# Reading an antibody interface on ribosomal protein eL31, one variant at a time

The target is eL31, a protein of the large ribosomal subunit, here from Euryarchaeota. The binder is an antibody Fv, a heavy-chain variable domain paired with a light-chain one.

Target, eL31: MVDIGEEQVYTIPLRAVKYVPRWQRSKKAVSEVFRYLERHTKTDRKLIRMNPEISEKIWDRGSEKPPSRIRVKAMKFEDGVVEAELAAE

Starting antibody, heavy chain then light chain: VH: EVKLEESGGGLVQPGGSMKLSCATSGFTSNNYFADWVRQSPEKGLEWVAEISYKANNYATYYAESVKGRFTISRDDSKRRVYLQMNTLRAEDTGIYYCTGARFGIYGLDYWGQGTLVTVSA VL: DVVMTQTPLSLPVSLGNQASISCRSSQSLLYKNSLSRLHWYLQKPGQSPKLLIYKLSNRASGVPDRFSGSGSGTDFTLKISRVEAEDLGVYFCSQVYLSITTFGSGTKLEIK

Predicted starting complex, target first:
Amino acid sequence: MVDIGEEQVYTIPLRAVKYVPRWQRSKKAVSEVFRYLERHTKTDRKLIRMNPEISEKIWDRGSEKPPSRIRVKAMKFEDGVVEAELAAE
Amino acid sequence: EVKLEESGGGLVQPGGSMKLSCATSGFTSNNYFADWVRQSPEKGLEWVAEISYKANNYATYYAESVKGRFTISRDDSKRRVYLQMNTLRAEDTGIYYCTGARFGIYGLDYWGQGTLVTVSA
Amino acid sequence: DVVMTQTPLSLPVSLGNQASISCRSSQSLLYKNSLSRLHWYLQKPGQSPKLLIYKLSNRASGVPDRFSGSGSGTDFTLKISRVEAEDLGVYFCSQVYLSITTFGSGTKLEIK
């Protein structure tokens, strides 16, 4: 649960990629980040503004080799928008 | 080096149509937000539209003043962003900037030099 | 629709003096520490705007520490502690609401 105005760090497991064909894994991983944030911030995907660096990290080694997890920093604003960026390890 | 270069501006009559193009280079990937912002002496800077990147399904957002008339799009294979402007009005006159946001939650990081659009009878 | 109103529209200043530019929003922007999505841009003569301050008080890369941003609720301020010739131009504030950006009217900083 993200309270408005509080920055939260999530370690998002990306193991759902194991259930799609290999070449789709990084695409599935990005989708899983959105799905995870939807649940944990109670925010519809269209109100989640994911900074592109998260997608860049997931795709860094190509479509087949996303990381097993990714750390994301998210904040929910008064208008209901969630902004998310890559968190430091 | 990120570079943005707009083209396609010019003179157009009210009710007419025009398509702006923005050549993008220097981004390490196609993961960036792209925006159009216009500037006129009467209204100053006015945000027009934004398109997200592929991983976000190219989600689009529009200023209320242009909804239904303007369409932002992108073609990542050509590294171009477009603004299709229909049903143009005199108040649409201005310099149109292509902007990019690799860190889109931190404002508009990169701006082109602008292309002039004049809507006049 | 959030309207951003800047004052003054023109600010003559002597080099070396402090300048203060005000931006007011028509709706309260939630502010607690760095929560406001309020940004400042500088447009130097003959150039495109450039990001100066993001999220109320954070300086963009290469922006000197003489620039500072502050404010809360509906009232926001950009301060320049010692104005230099390179600081001249038009300053715009902006805010984001539901992923829609609106800009202030602009403040021209010029030599007195």

Every structure and every binding effect described here was computed, not measured. Residues are numbered sequentially along each chain.

The site joins a helical stretch of the target (P52, E53, S55, E56) to neighboring strands carrying R49, M50, M75, F77, E83 and E85, with D79 in a loop. It is rich in acidic side chains, with R49 as a basic exception and greasy patches between. In the starting model, the heavy chain covered the helix and R49. Its N31 hydrogen-bonded to S55, F33 packed against R49 and P52, and E50 formed a salt bridge with R49. The light chain covered the strands, where R37 made salt bridges with D79 and E83.

Each variant below was built on the template, meaning the best design up to that point.

1. The first variant combined heavy-chain S29N, in CDR-H1, with light-chain S99V, in CDR-L3. The pair was predicted to be neutral, and the template stayed as it was. Heavy-chain S29 had hydrogen-bonded to the target's E56, and N29 made no lasting contact. Light-chain S99 had only grazed R49, whereas V99 packed against it. Heavy-chain I105 also lost its packing on R49. A polar contact lost and a nonpolar one gained may roughly have cancelled out.

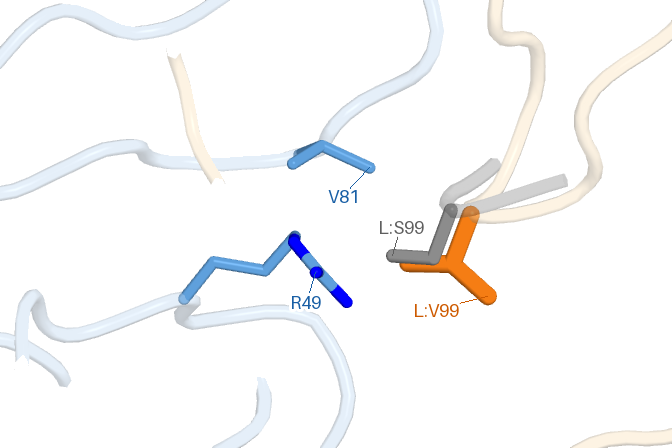
Close-up of light-chain S99V, with the old side chain in gray, the new one in orange, and target residues R49 and V81 in blue. The close-ups each come from a single predicted structure, whose polar contacts are dashed; the text follows the consensus of the predictions, so the two can differ.

2. Next came light-chain Y31F, in CDR-L1, plus light-chain S99F. The modelled interaction got stronger, and both mutations were carried into the template. Y31 had made no lasting contact, while F31 packed on the target's E78. At position 99, the small serine gave way to a phenylalanine packed against K46, L47, R49 and V81. The larger nonpolar surface of F99 probably helped, although the two mutations were not tested apart.

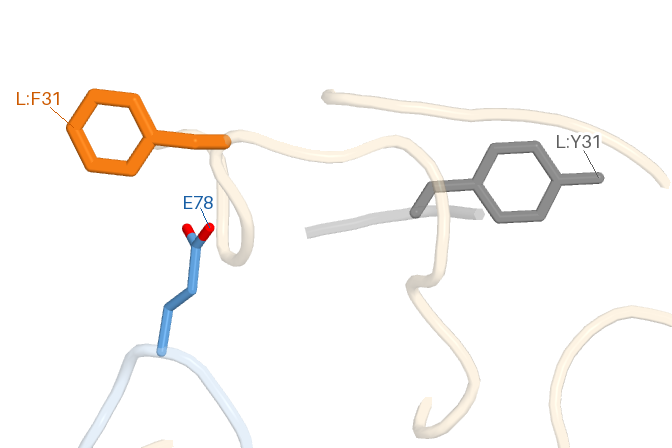
Close-up of light-chain Y31F beside target residue E78, with the old binder laid onto the new pose.

3. This variant paired heavy-chain S29R with light-chain R37W, in CDR-L1. It was predicted to be deleterious, so the template did not change. R29 packed on W59 of the target. W37 still packed on F77 and reached V81, but the salt bridges from R37 to D79 and E83 were gone. Tryptophan carries no charge to offer those two acids, which is a likely reason for the loss, though S29R may have contributed.

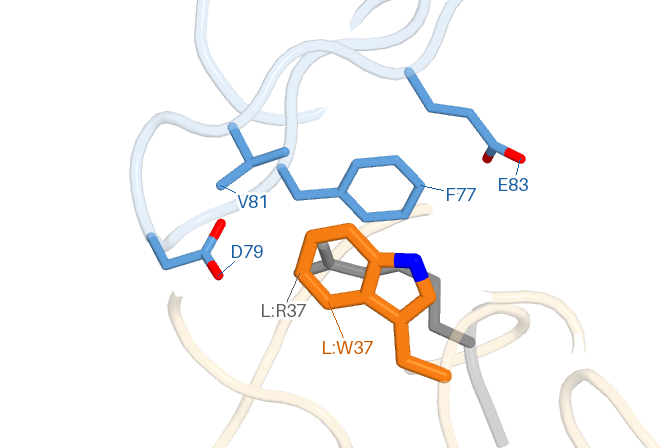
Close-up of light-chain R37W, with target residues F77, D79, V81 and E83.

4. Heavy-chain N31L, in CDR-H1, was joined by heavy-chain Y106F, in CDR-H3. The modelled interaction became much weaker, and the template was kept. N31 had hydrogen-bonded to S55 and packed on S55 and E56; L31 packed on P52 and S55 without the hydrogen bond. Y106 had hydrogen-bonded to E85, and F106 could only pack there. Each mutation removed a polar group facing a polar partner, which plausibly explains the drop without dividing the blame.

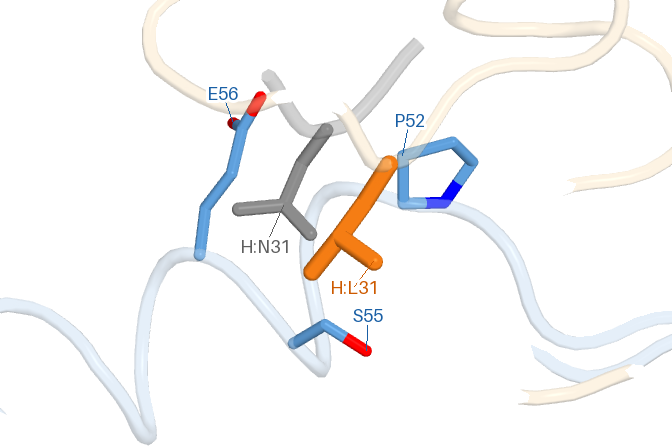
Close-up of heavy-chain N31L, with target residues P52, S55 and E56.

5. Heavy-chain G104D, in CDR-H3, was tested with light-chain S36F, in CDR-L1. Predicted to be strongly deleterious, the pair was not adopted. G104 had lain lightly against R49, N51 and P52, but D104 held no lasting contact, and neither S36 nor F36 touched the target steadily. Nearby, heavy-chain R102 lost its salt bridge with E56 and F33 its packing on P52, while N31 exchanged some contacts for others. The lost charge pairing may be part of the reason, but the contacts do not show which mutation caused it.

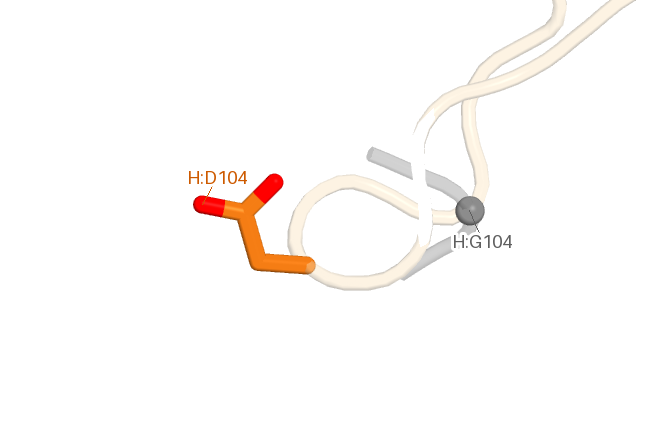
Close-up of heavy-chain G104D, with the old binder laid onto the new pose and no target residue close enough to be drawn.

6. Heavy-chain F33M, in CDR-H1, was combined with light-chain R37Y. The computed effect was a large weakening, and the template remained in place. M33 kept the packing on R49 but lost P52. Y37 packed on F77 and hydrogen-bonded to E83, without the salt bridges that R37 had made to D79 and E83. The whole pose shifted, and the heavy chain's R102 and F103 lost contacts with E56 and E53. A neutral tyrosine probably cannot replace arginine's charge here, but F33M was changed at the same time.

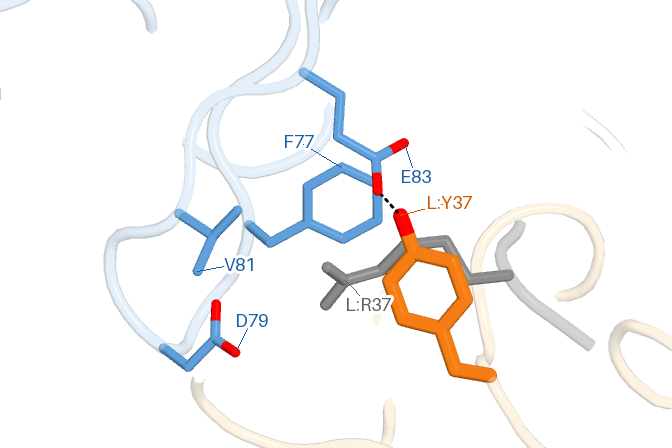
Close-up of light-chain R37Y, with target residues F77, D79, V81 and E83.

7. Here heavy-chain N31L returned, this time with light-chain Y97F, in CDR-L3. The modelled interaction got weaker, and the mutations were dropped. L31 merely brushed P52, giving up N31's contacts with S55 and E56. F97 packed on D79 just as Y97 had. The pose moved, costing the R102 salt bridge with E56. Since position 97 kept its contact, the lost polarity at position 31 is the likelier problem, but the pair does not prove it.

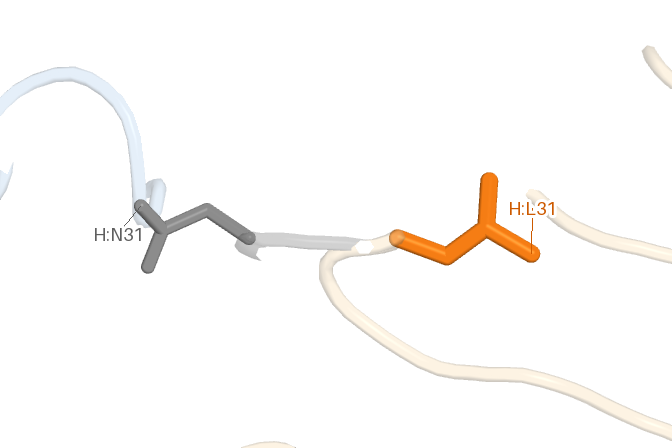
Close-up of heavy-chain N31L, with the old binder laid onto the new pose and no target residue close enough to be drawn.

8. Two heavy-chain tyrosines were replaced together: Y32A, in CDR-H1, plus Y53K, in CDR-H2. This was predicted to be strongly deleterious, leaving the template unchanged. Y32 had only skimmed P52, and A32 made no steady contact. K53 kept the side-chain hydrogen bond to the backbone of M50 but lost the packing on P52. F33 let go of P52 as well. Losing aromatic surface beside a proline plausibly hurt, though the share of each mutation is unknown.

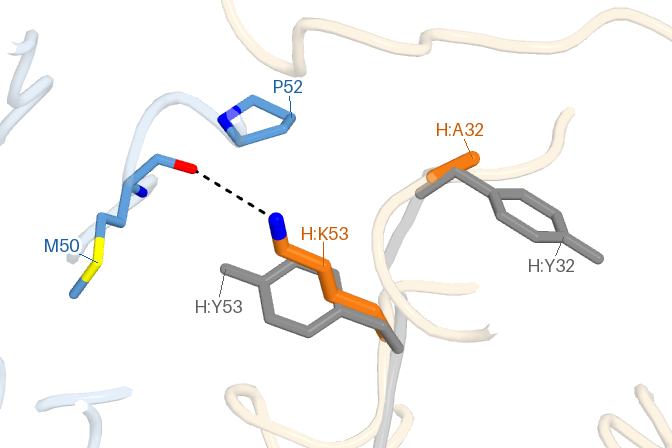
Close-up of heavy-chain Y32A and Y53K, with target residues M50 and P52 and the old binder laid onto the new pose.

9. The next pair, heavy-chain N31M plus F33S, sat entirely in CDR-H1. The model predicted weaker binding, and the template carried on unaltered. M31 packed on P52 but lost the hydrogen bond to S55 and the packing on E56. S33 grazed R49 where F33 had packed on both R49 and P52. In CDR-H3, Y106 gained contacts with E83 while F103 and I105 lost theirs with acidic residues. Serine is probably too small to replace phenylalanine's packing, and N31M may have added to the harm.

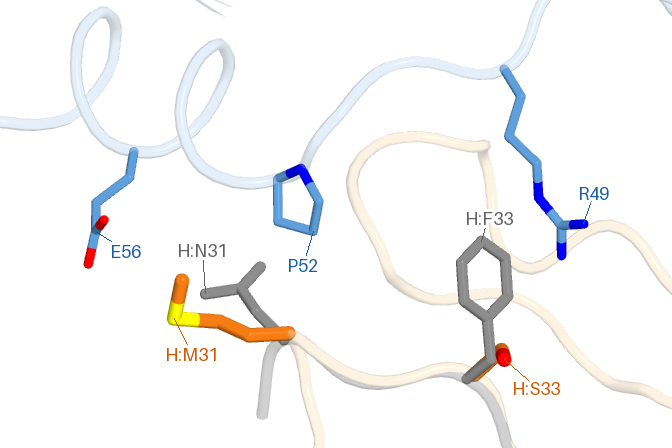
Close-up of heavy-chain N31M and F33S, with target residues R49, P52 and E56 and the old binder laid onto the new pose.

10. Heavy-chain E50W, in CDR-H2, was made together with heavy-chain G104Q. The predicted interaction was far weaker, and neither mutation was kept. E50 had formed a salt bridge with the target's R49; W50 only grazed that residue. Q104 also touched R49 lightly, no longer reaching N51 or P52 as G104 had. Removing the negative charge opposite an arginine is a likely cause, with G104Q a possible contributor.

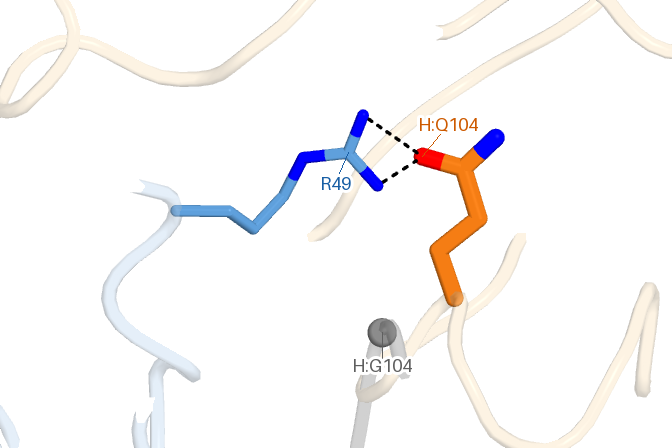
Close-up of heavy-chain G104Q, with target residue R49.

11. Heavy-chain N31L appeared again, now beside light-chain F31L, in CDR-L1. Much weaker binding was predicted, and the template stood. Heavy-chain L31 held no lasting contact, and light-chain L31 barely met E78, on which F31 had packed. Heavy-chain F33 and I105 also lost packing, on P52 and on E83 and E85 respectively. Leucine lacks asparagine's polarity and phenylalanine's aromatic ring, so either replacement could have contributed.

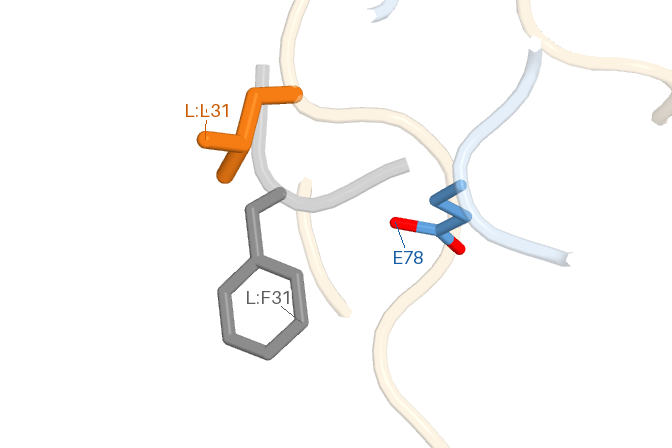
Close-up of light-chain F31L, with target residue E78.

12. Heavy-chain A55V, in CDR-H2, was tested alone. It was predicted to be neutral, so the template was retained. A55 packed on V30, and the larger V55 reached F34 too. Heavy-chain N31 gained packing on P52, while light-chain F99 lost its contact with K46. The extra nonpolar contact may have been offset by that loss.

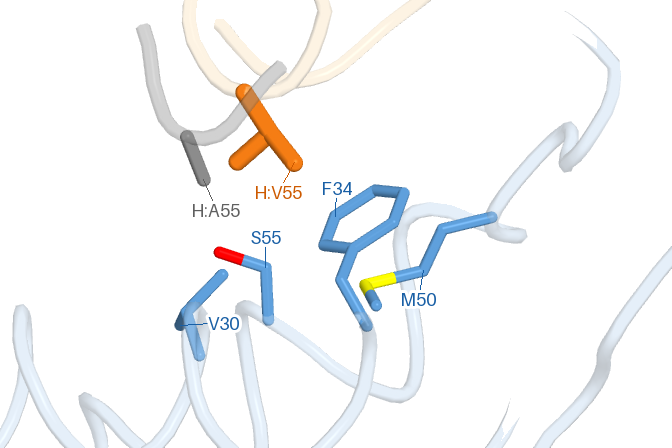
Close-up of heavy-chain A55V, with target residues V30, F34, M50 and S55.

13. Heavy-chain S29G, in CDR-H1, was another single mutation. The modelled interaction got stronger, and G29 entered the template. By this point S29 was only grazing E56, and G29 made no steady contact at all. Nothing else in the interface changed noticeably, so the contacts do not explain the gain. They show only that a side chain here was not needed.

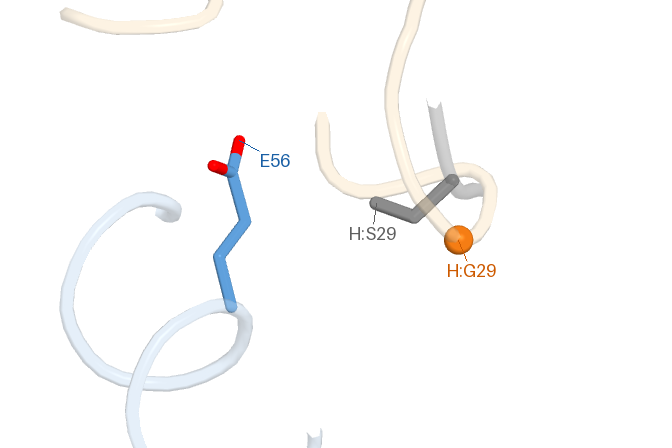
Close-up of heavy-chain S29G, with target residue E56.

14. Heavy-chain F103G, in CDR-H3, was also made alone. It was predicted to be strongly deleterious, and the template was left intact. F103 had packed on E53; G103 merely touched R49. Y53 lost its packing on P52, and N31 its hydrogen bond to S55. Because nothing else was mutated, the loss belongs to F103G, most likely because glycine has no side chain to fill the space.

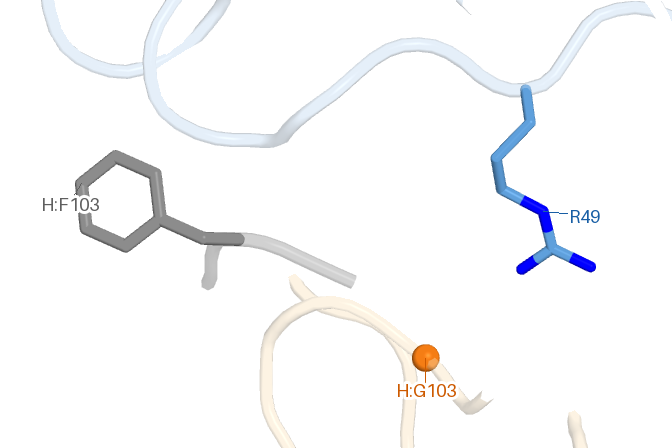
Close-up of heavy-chain F103G, with target residue R49 and the old binder laid onto the new pose.

15. Heavy-chain N56Q, in CDR-H2, was paired with light-chain L98G, in CDR-L3. The modelled interaction became much weaker, and the template was not updated. Q56 improved on N56's light touch, packing on F34 and hydrogen-bonding to the backbone of I48. G98 kept the backbone hydrogen bond to D79 but lost L98's packing there. The R102 salt bridge with E56 also disappeared. The missing leucine side chain is a reasonable suspect, since Q56 itself gained contacts.

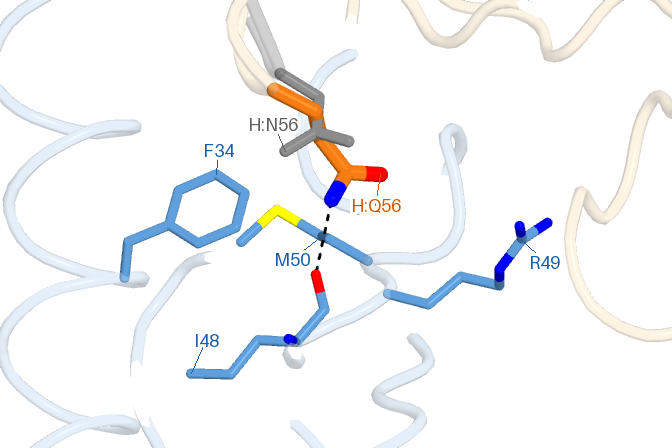
Close-up of heavy-chain N56Q, with target residues F34, I48, R49 and M50.

16. Heavy-chain N57F, in CDR-H2, was joined by light-chain S34H, in CDR-L1. The pair was predicted to be deleterious and went no further. F57 packed on F34 and R45, where N57 had barely met R45. Position 34 made no steady contact before or after. Elsewhere, N31 lost its hydrogen bond to S55, I105 its packing on E85, and light-chain F31 its packing on E78. The new aromatic contacts apparently did not repay those losses.

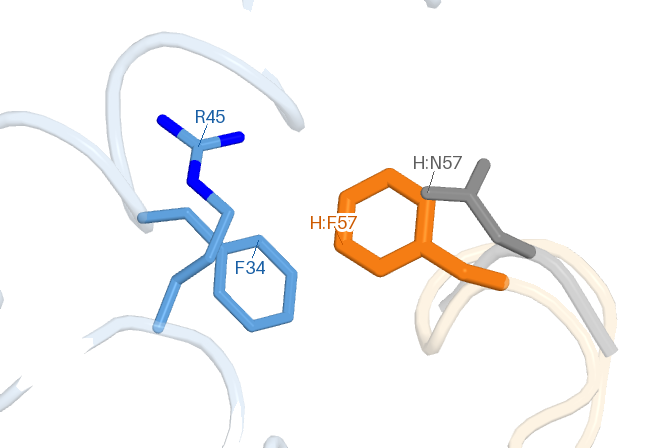
Close-up of heavy-chain N57F, with target residues F34 and R45.

17. Heavy-chain T28K, in CDR-H1, was combined with heavy-chain N56Q. The modelled interaction got stronger, and both mutations joined the template. T28 had packed on E56; K28 kept that contact and added a salt bridge with D60. Q56 packed on F34, R49 and M50, and its side chain hydrogen-bonded to the backbone of I48 and M50. A positive charge near acidic residues probably helped, as may the longer glutamine, but their shares were not separated.

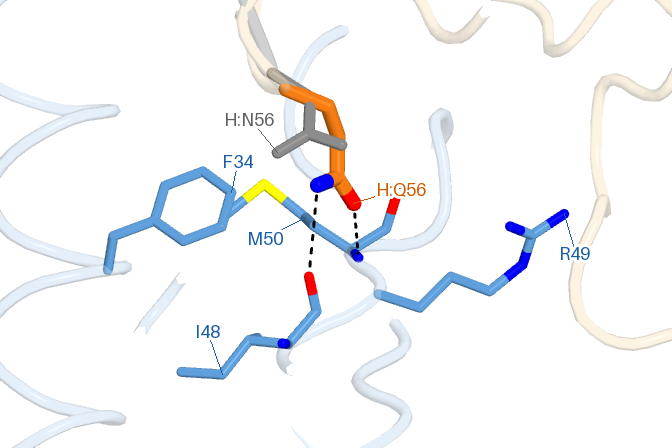
Close-up of heavy-chain N56Q, with target residues F34, I48, R49 and M50.

That last variant was the best design overall, with a much stronger predicted interaction than the starting antibody. It carries heavy-chain T28K, S29G and N56Q plus light-chain Y31F and S99F.

Best design, heavy chain then light chain: VH: EVKLEESGGGLVQPGGSMKLSCATSGFKGNNYFADWVRQSPEKGLEWVAEISYKAQNYATYYAESVKGRFTISRDDSKRRVYLQMNTLRAEDTGIYYCTGARFGIYGLDYWGQGTLVTVSA VL: DVVMTQTPLSLPVSLGNQASISCRSSQSLLFKNSLSRLHWYLQKPGQSPKLLIYKLSNRASGVPDRFSGSGSGTDFTLKISRVEAEDLGVYFCSQVYLFITTFGSGTKLEIK

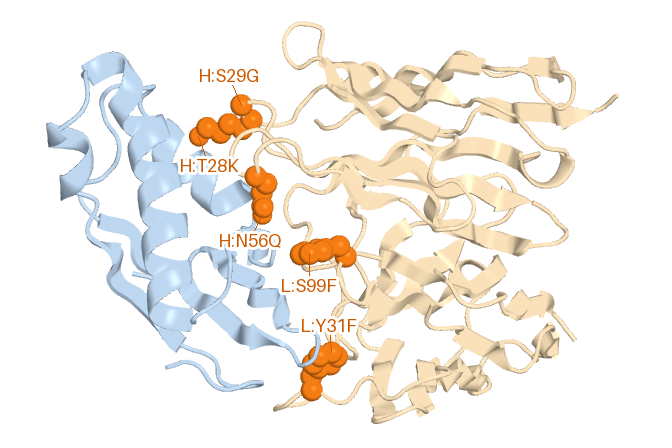
The whole final complex, with the target in pale blue, the binder in pale orange, and the side chains that differ from the start as orange spheres.

## What this target wants from a binder

The predictions favor charge matched to charge. On the light chain, R37 faces D79 and E83, and both neutral replacements came with weaker predicted binding. On the heavy chain, E50 answers R49, and K28 and R102 face the acidic end of the helix. The evidence for R37, E50 and K28 comes from paired mutations, so it is suggestive rather than conclusive.

Heavy-chain position 31 appears to need a small polar side chain. Leucine and methionine there always accompanied weaker predictions, though never alone. F33 and Y53 seem to supply aromatic packing near P52, again judged only from pairs. F103 has the clearest case: trimmed to glycine by itself, it cost a great deal.

On the light chain, phenylalanine at positions 31 and 99 came with a predicted gain, and L98 seems worth keeping. Heavy-chain position 56 accepts glutamine in a good context, position 55 tolerates valine, and position 29 does best as glycine, for reasons the contacts leave open.

The predictions advise against giving up charged partners, putting greasy side chains at heavy-chain position 31, or replacing G104, whose two substitutions both sat in much weaker pairs. They also warn that new contacts alone do not guarantee a stronger predicted interaction.